Side-chain swaps in a minibinder against a halobacterial PIN domain-containing protein

The target was a PIN domain-containing protein from Halobacteria.

Target sequence: MKILDTNLWVFGTLGTNDRAERLLAEIERGETISAINAYMVQEALNAFDRTPGLTMTERDELQTLFLTRLTRMTGLVEAPSSRDVTDSLLDERRANVRTQLLARVLTIQPKDVPILVLAFEHRDREPTLLTNDADFAAFSPADAELSEITLEHVE

Starting minibinder sequence: MKKKIKKYIKKIVKEVYDTYHAKADEKLKEIVENGDGGSPKSKEKALKIKEKSQAFEKAFNKVMDKLENDDSKESFLDLILDFFDLFEDLLNN

Predicted starting complex, target first:
């Protein structure tokens, strides 16, 4: 099982990272299994809204492409409902007391907590968490008794 | 888990424990000060706060026992998430 940080979902959709594109294609075809939660979907939609050099129409098209592609991904064993995404605010999820306290306990950034929790929820599948963030990739899951999770840095 | 990491986590857990009880005491004091202290509605509110505090105490003890005794089969992350969920519930209600 491979869990991608939100940036890899974004880069794979934009076509700006070859490894991310291949990972999304593998998940879409069911060649690997993955998961995505409402936090990650909201974070990705926000990233498309902030992508420089795009018109509003191009941003809307990327968001539609991303969401439509998720519905076709045979390898997704978990994905949020449309209601889960629309009922959630990104800032509320990051500012959430549980998220902030867990970030302190694990010594990671609050933005990375929901992604790590997703990987833990699927720990029986011994997931590889793939990230392009070198600081997050330096986190040692074994130090927090998360030995079922492997972090891999994607260049 | 390394001894230094356990000590750091215990400090955070104890801070949350102390904050929880300060907030719970504040809520109980508000029930008395609003002149509601003898009514069935006030007694029900106070009982609910006390029941939540008992569940929180259990969750605190599970986290502390896990940090002190590494041979427990319960996952540290499951225990700490349950503990923080109960803390968040008090703050939001």
């Amino acid at each position: 099982m491979k869990i991608l940080d939100t940036n890899l979902w974004v880069f794979g959709t934009l076509g700006t990272n070859d490894r991310a594109e291949r990972l999304l294609a593998e998940i879409e075809r069911g060649e690997t299994i993955s998961a995505i939660n409402a936090y990650m979907v909201q974070e990705a939609l926000n990233a498309f809204d902030r992508t420089p050099g795009l018109t509003m129409t191009e941003r809307d098209e990327l968001q539609t492409l991303f969401l439509t592609r998720l519905t076709r991904m045979t390898g997704l064993v978990e994905a949020p409902s449309s209601r889960d995404v629309t009922d959630s605010l990104l800032d509320e999820r990051r500012a959430n007391v549980r998220t902030q306290l867990l970030a302190r306990v694990l010594t990671i950034q609050p933005k990375d907590v929901p992604i790590l929790v997703l990987a833990f929820e699927h720990r029986d599948r011994e997931p590889t968490l793939l990230t392009n963030d070198a600081d997050f990739a330096a986190f040692s899951p074994a130090d927090a008794e998360l030995s079922e999770i492997t972090l891999e840095h994607v260049e | 888990m390394k001894k230094k990491i356990k000590k750091y986590i215990k400090k955070i857990v104890k801070e949350v424990y102390d904050t929880y009880h300060a907030k719970a005491d504040e809520k109980l004091k508000e029930i008395v000060e609003n002149g509601d202290g003898g009514s069935p509605k006030s007694k029900e509110k106070a009982l609910k706060i006390k029941e939540k505090s008992q569940a929180f105490e259990k969750a605190f003890n599970k986290v502390m026992d896990k940090l002190e005794n590494d041979d427990s089969k319960e996952s540290f992350l499951d225990l700490i998430l349950d503990f923080f969920d109960l803390f968040e519930d008090l703050l939001n209600n």

Every structure and effect described here came from computational prediction rather than measurement.

The first step combined F76Y, D78L and E88L in the binder's third helix, and the complex was predicted to be far less stable. In the starting design, F76 had rested against target V105, D78 had touched target F120 and formed a salt bridge with R123, and E88 had hydrogen-bonded to target N96. The variant could not be placed reliably on the target, so the loss could not be traced to any one swap. The starting design remained the current lead.

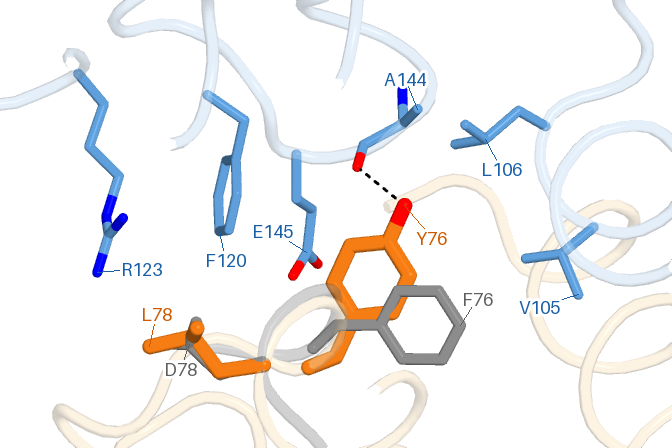
F76Y and D78L are shown with target V105, L106, F120, R123, A144 and E145, with old side chains in gray, new ones in orange and target residues in blue. Throughout, dashed lines are the polar contacts of just the one model drawn; the text follows the consensus of the predictions, so the two can differ.

D65N, in the binder's second helix, left predicted binding essentially unchanged. Neither the aspartate nor its neutral amide counterpart kept up a contact with the target, which suggested that this charge mattered little to the interface. The swap was not retained.

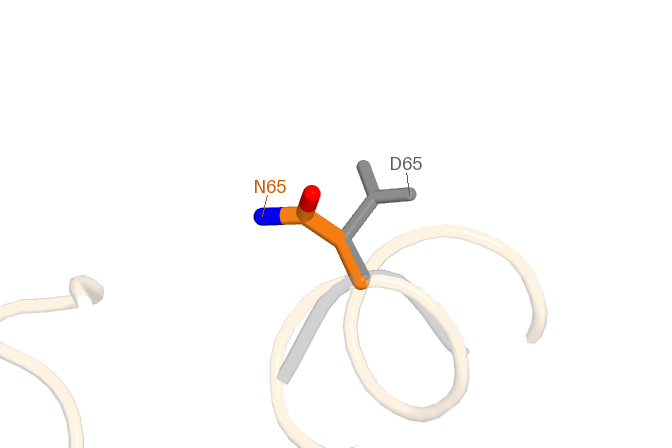
D65N is shown with no target residue near enough to draw.

With the current lead as the baseline, E15D in the first helix plus L77Y and F84V in the third sharply lowered predicted affinity. Binder E15 had formed a salt bridge with target R104, L77 had nestled among target L102, F120 and L146, and F84 had covered target L101, L102 and V105. No dependable model of the new complex emerged. Shorter reach at 15, crowding at 77 and lost hydrophobic bulk at 84 were all plausible causes, and all three swaps were dropped.

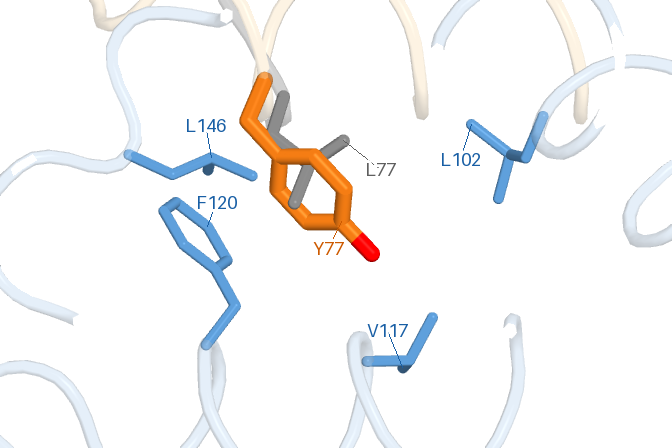
L77Y is shown with target L102, V117, F120 and L146.

The M1H variant, altered in the loop at the binder's N-terminus, seemed in the prediction to bind less strongly than the current lead. Methionine had lain against target A144 and E145, whereas histidine found no lasting partner. A flexible, nonpolar chain probably fitted this spot better than a polar ring, and methionine stayed.

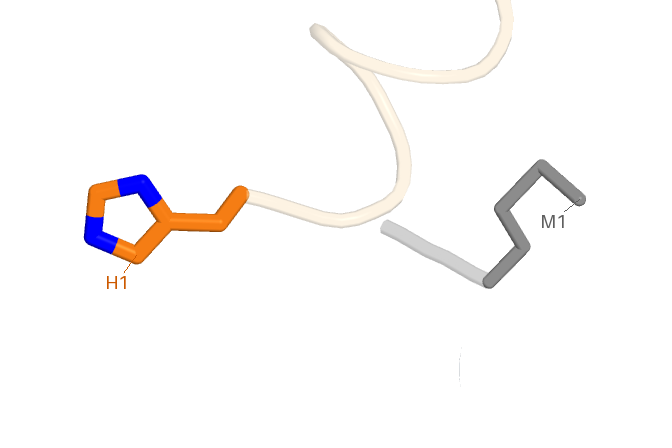
M1H is shown with the old binder laid onto the new pose and no target residue within drawing range.

Once the binder acquired D78Y, E88A and L91A in its third helix, the modelled complex was less stable. Tyrosine at 78 still met target F120 but gave up the salt bridge to R123. Alanine at 88 touched target V97 in place of the hydrogen bond to N96, while alanine at 91 lost the leucine's contact with V97. Any of these losses could have contributed, and the set was discarded.

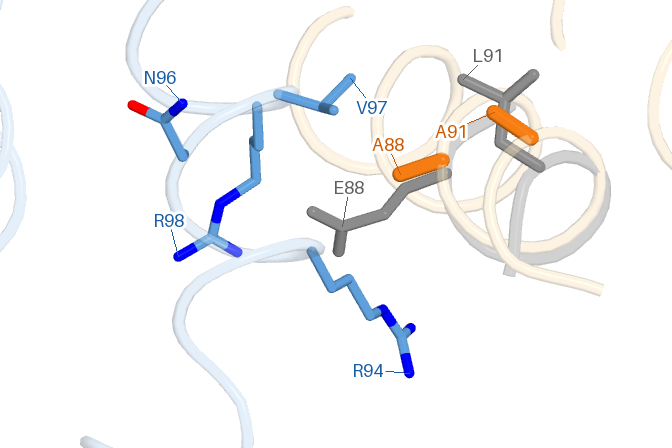
E88A and L91A are shown with target R94, N96, V97 and R98.

K2E in the N-terminal loop, together with F84L and L91E in the third helix, greatly weakened predicted binding. Binder K2 had only grazed target D143, and glutamate put a like charge beside that aspartate. Leucine at 84 kept target L101 and L102 but exchanged V105 for R98, and glutamate at 91 no longer held target V97. Charge repulsion and lost nonpolar contact were both reasonable explanations, which this step could not separate. None of the swaps was kept.

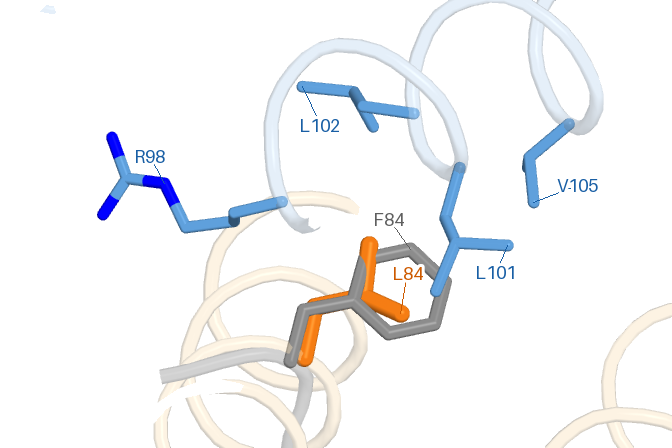
F84L is shown with target R98, L101, L102 and V105.

Relative to the current lead, K11G in the first helix raised predicted affinity. Neither lysine nor glycine engaged the target consistently, so the contacts did not explain the gain, and glycine usually makes a helix less stable. The K11G variant became the current lead.

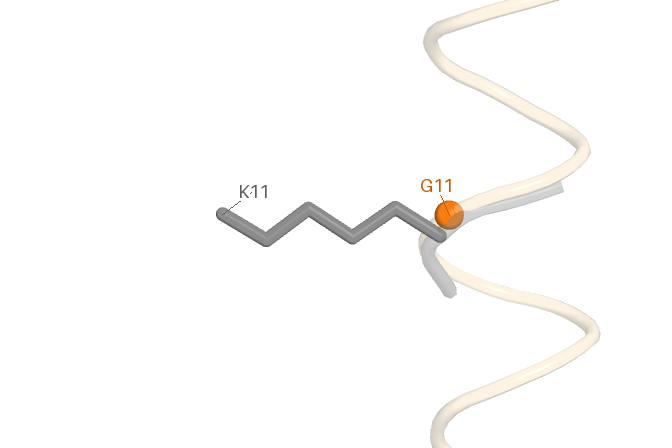
K11G is shown with no target residue close enough to appear.

The F87Y variant, changed in the third helix, was predicted to bind more strongly than the current lead. Tyrosine lay against target V97 and L101 just as phenylalanine had, and binder L81 regained a contact with target L102 seen in the starting design. The swap preserved an aromatic ring over this nonpolar patch, and the added hydroxyl may have suited a partly exposed site or subtly shifted the helix. F87Y was carried forward with K11G.

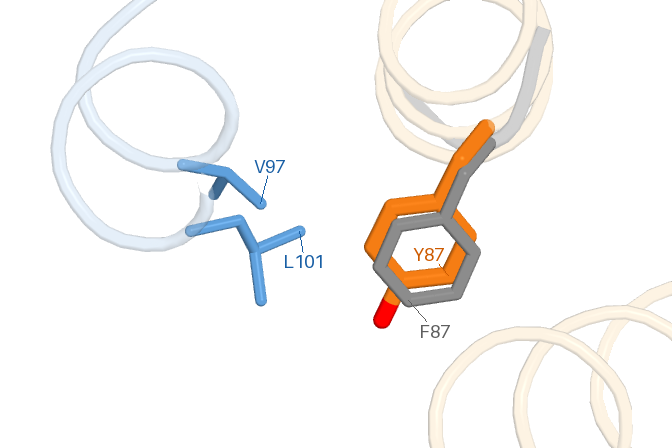
F87Y is shown with target V97 and L101.

With M1Y at the binder's N-terminus, the complex was expected to be much less stable. Methionine had leaned on target A144 in the current lead, but tyrosine lost that contact and merely brushed D143. As with histidine, a rigid ring apparently could not settle where methionine did, and the swap was rejected.

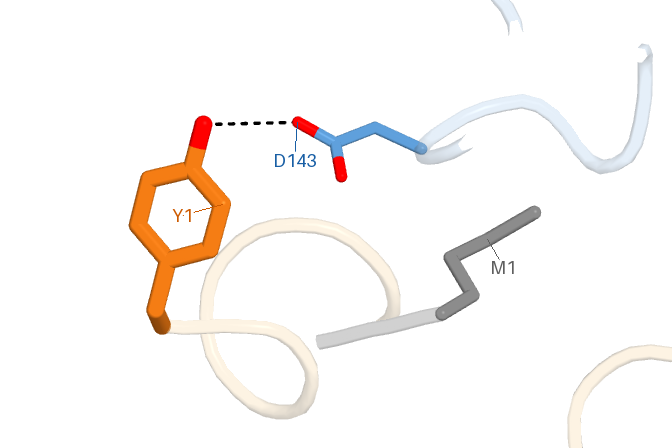
M1Y is shown with target D143, the old binder having been laid onto the new pose.

E88Q, in the third helix, weakened computed binding. In the current lead the glutamate only skimmed target N96 and R98. Glutamine made a hydrogen bond to the backbone of R98, and binder L81 also came to rest on that arginine, so the new contacts did not account for the decline. Removing a negative charge near the arginine may have cost more than they returned. Glutamate was retained.

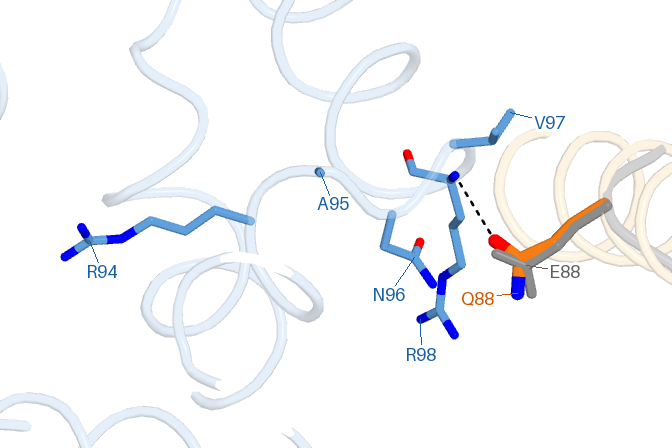
E88Q is shown with target R94, A95, N96, V97 and R98.

Against the current lead, E26L in the first helix combined with L77M and D85S in the third raised predicted affinity. Binder position 26 had no persistent target contact before or after. Leucine at 77 had been touching target F120 and L146, and methionine reached L102 and L106 as well. At 85, a salt bridge to target R98 gave way to a hydrogen bond from serine. The longer, more pliable methionine plausibly filled the hydrophobic pocket better, although no variant isolated its effect. All three swaps entered the current lead.

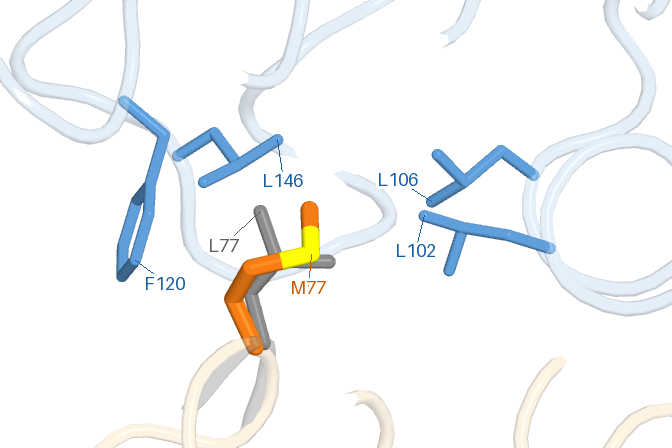
L77M is shown with target L102, L106, F120 and L146.

The M1L variant appeared, as modelled, to bind less strongly than the current lead. Methionine in the terminal loop had spanned target A144 and E145, while leucine reached only A144. Taken with the histidine and tyrosine results, this suggested that the site favored a long, unbranched chain and that hydrophobicity alone was insufficient. Methionine again stayed.

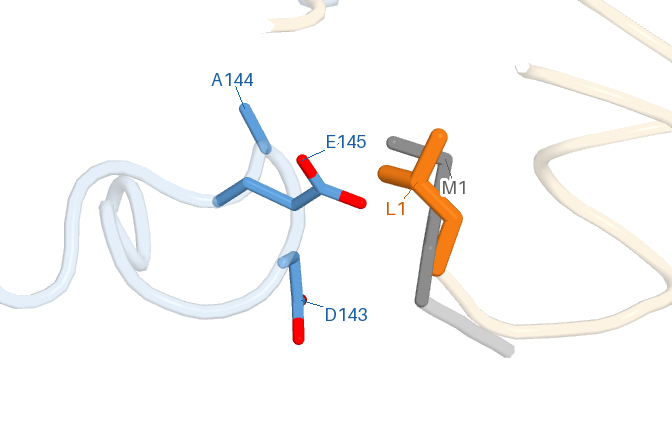
M1L is shown with target D143, A144 and E145.

When the binder took on F84L alone, the predicted complex was about as stable as before. From the third helix, phenylalanine had contacted target R98, L101, L102 and V105, and leucine kept all but V105. A smaller hydrophobic residue thus seemed adequate, though it was not adopted. This pointed toward K2E or L91E as the source of the earlier large loss, with the caveat that the lead had since changed.

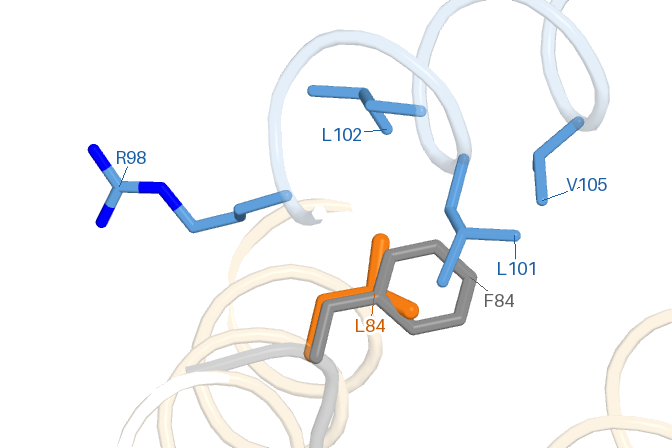
F84L is shown among target R98, L101, L102 and V105.

Y8H, in the first helix, made little difference to predicted binding. Tyrosine had both lain against target R104 and hydrogen-bonded to its backbone, and histidine preserved only the hydrogen bond. The extra packing therefore looked dispensable, at least while a polar ring supplied that bond. The current lead kept tyrosine.

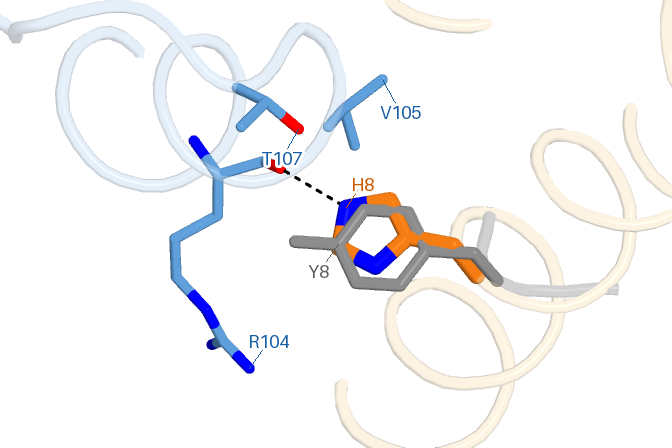
Y8H is shown with target R104, V105 and T107.

Compared with the current lead, L81E in the third helix lowered computed affinity by a wide margin. Leucine had made only glancing contact with target R98 and L102, yet the glutamate variant had no trustworthy placement on the target. One likely reason was the cost of drawing a charged group out of water beside a largely hydrophobic surface, even with an arginine nearby. The swap was discarded.

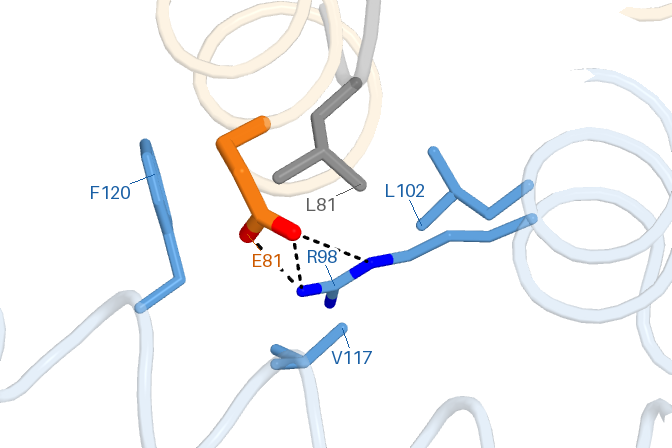
L81E is shown with target R98, L102, V117 and F120.

The Y87H variant was predicted to bind far less strongly than the current lead. Tyrosine in the third helix had covered target V97 and L101, which histidine scarcely reached. Since phenylalanine had also covered them, the patch seemed to need a six-membered aromatic ring more than a smaller, more polar one. Tyrosine was kept.

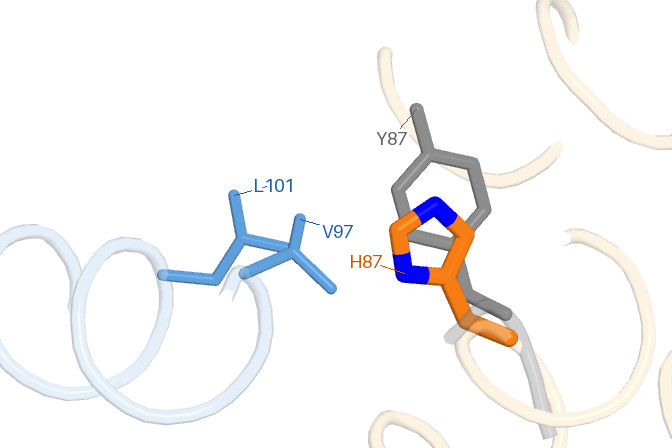
Y87H is shown with target V97 and L101.

The best design overall carried K11G, E26L, L77M, D85S and F87Y. It was predicted to bind far better than the starting design, and its interface was modelled with confidence.

Final minibinder sequence: MKKKIKKYIKGIVKEVYDTYHAKADLKLKEIVENGDGGSPKSKEKALKIKEKSQAFEKAFNKVMDKLENDDSKESFMDLILDFFSLYEDLLNN

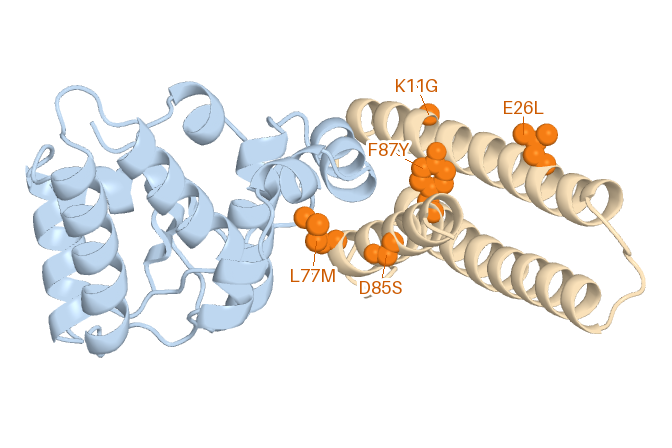
The whole final complex is shown with the target in pale blue, the binder in pale orange and the side chains that differ from the start as orange spheres.

Taken together, the predictions favored a binder whose third helix laid nonpolar surface over target V97, L101, L102, V105 and F120. Binder position 87 did best with tyrosine, position 84 accepted phenylalanine or leucine, and position 81 strongly preferred leucine to glutamate despite its light contact. Methionine at 77 reached target L102, L106, F120 and L146, although its benefit was seen only alongside other swaps. Binder F76 and L91, with I5, I9, I12 and V16 from the first helix, extended the packing but were never varied singly. At the N-terminus, methionine against target A144 and E145 outperformed every replacement tried.

Around this core, the favored design paired binder E15 with target R104, D78 with target R123 and K66 with target E145. Tyrosine or histidine at binder position 8 could bond to the backbone of target R104, serine at 85 could bond to target R98, and glutamate was preferred to glutamine at 88. The predictions argued against rings or leucine at position 1, a negative charge at 81 and histidine at 87. More tentatively, because the swaps came in groups, they also argued against placing an acid beside target D143, removing the acid at binder position 78, or replacing binder L91 with a small or charged residue.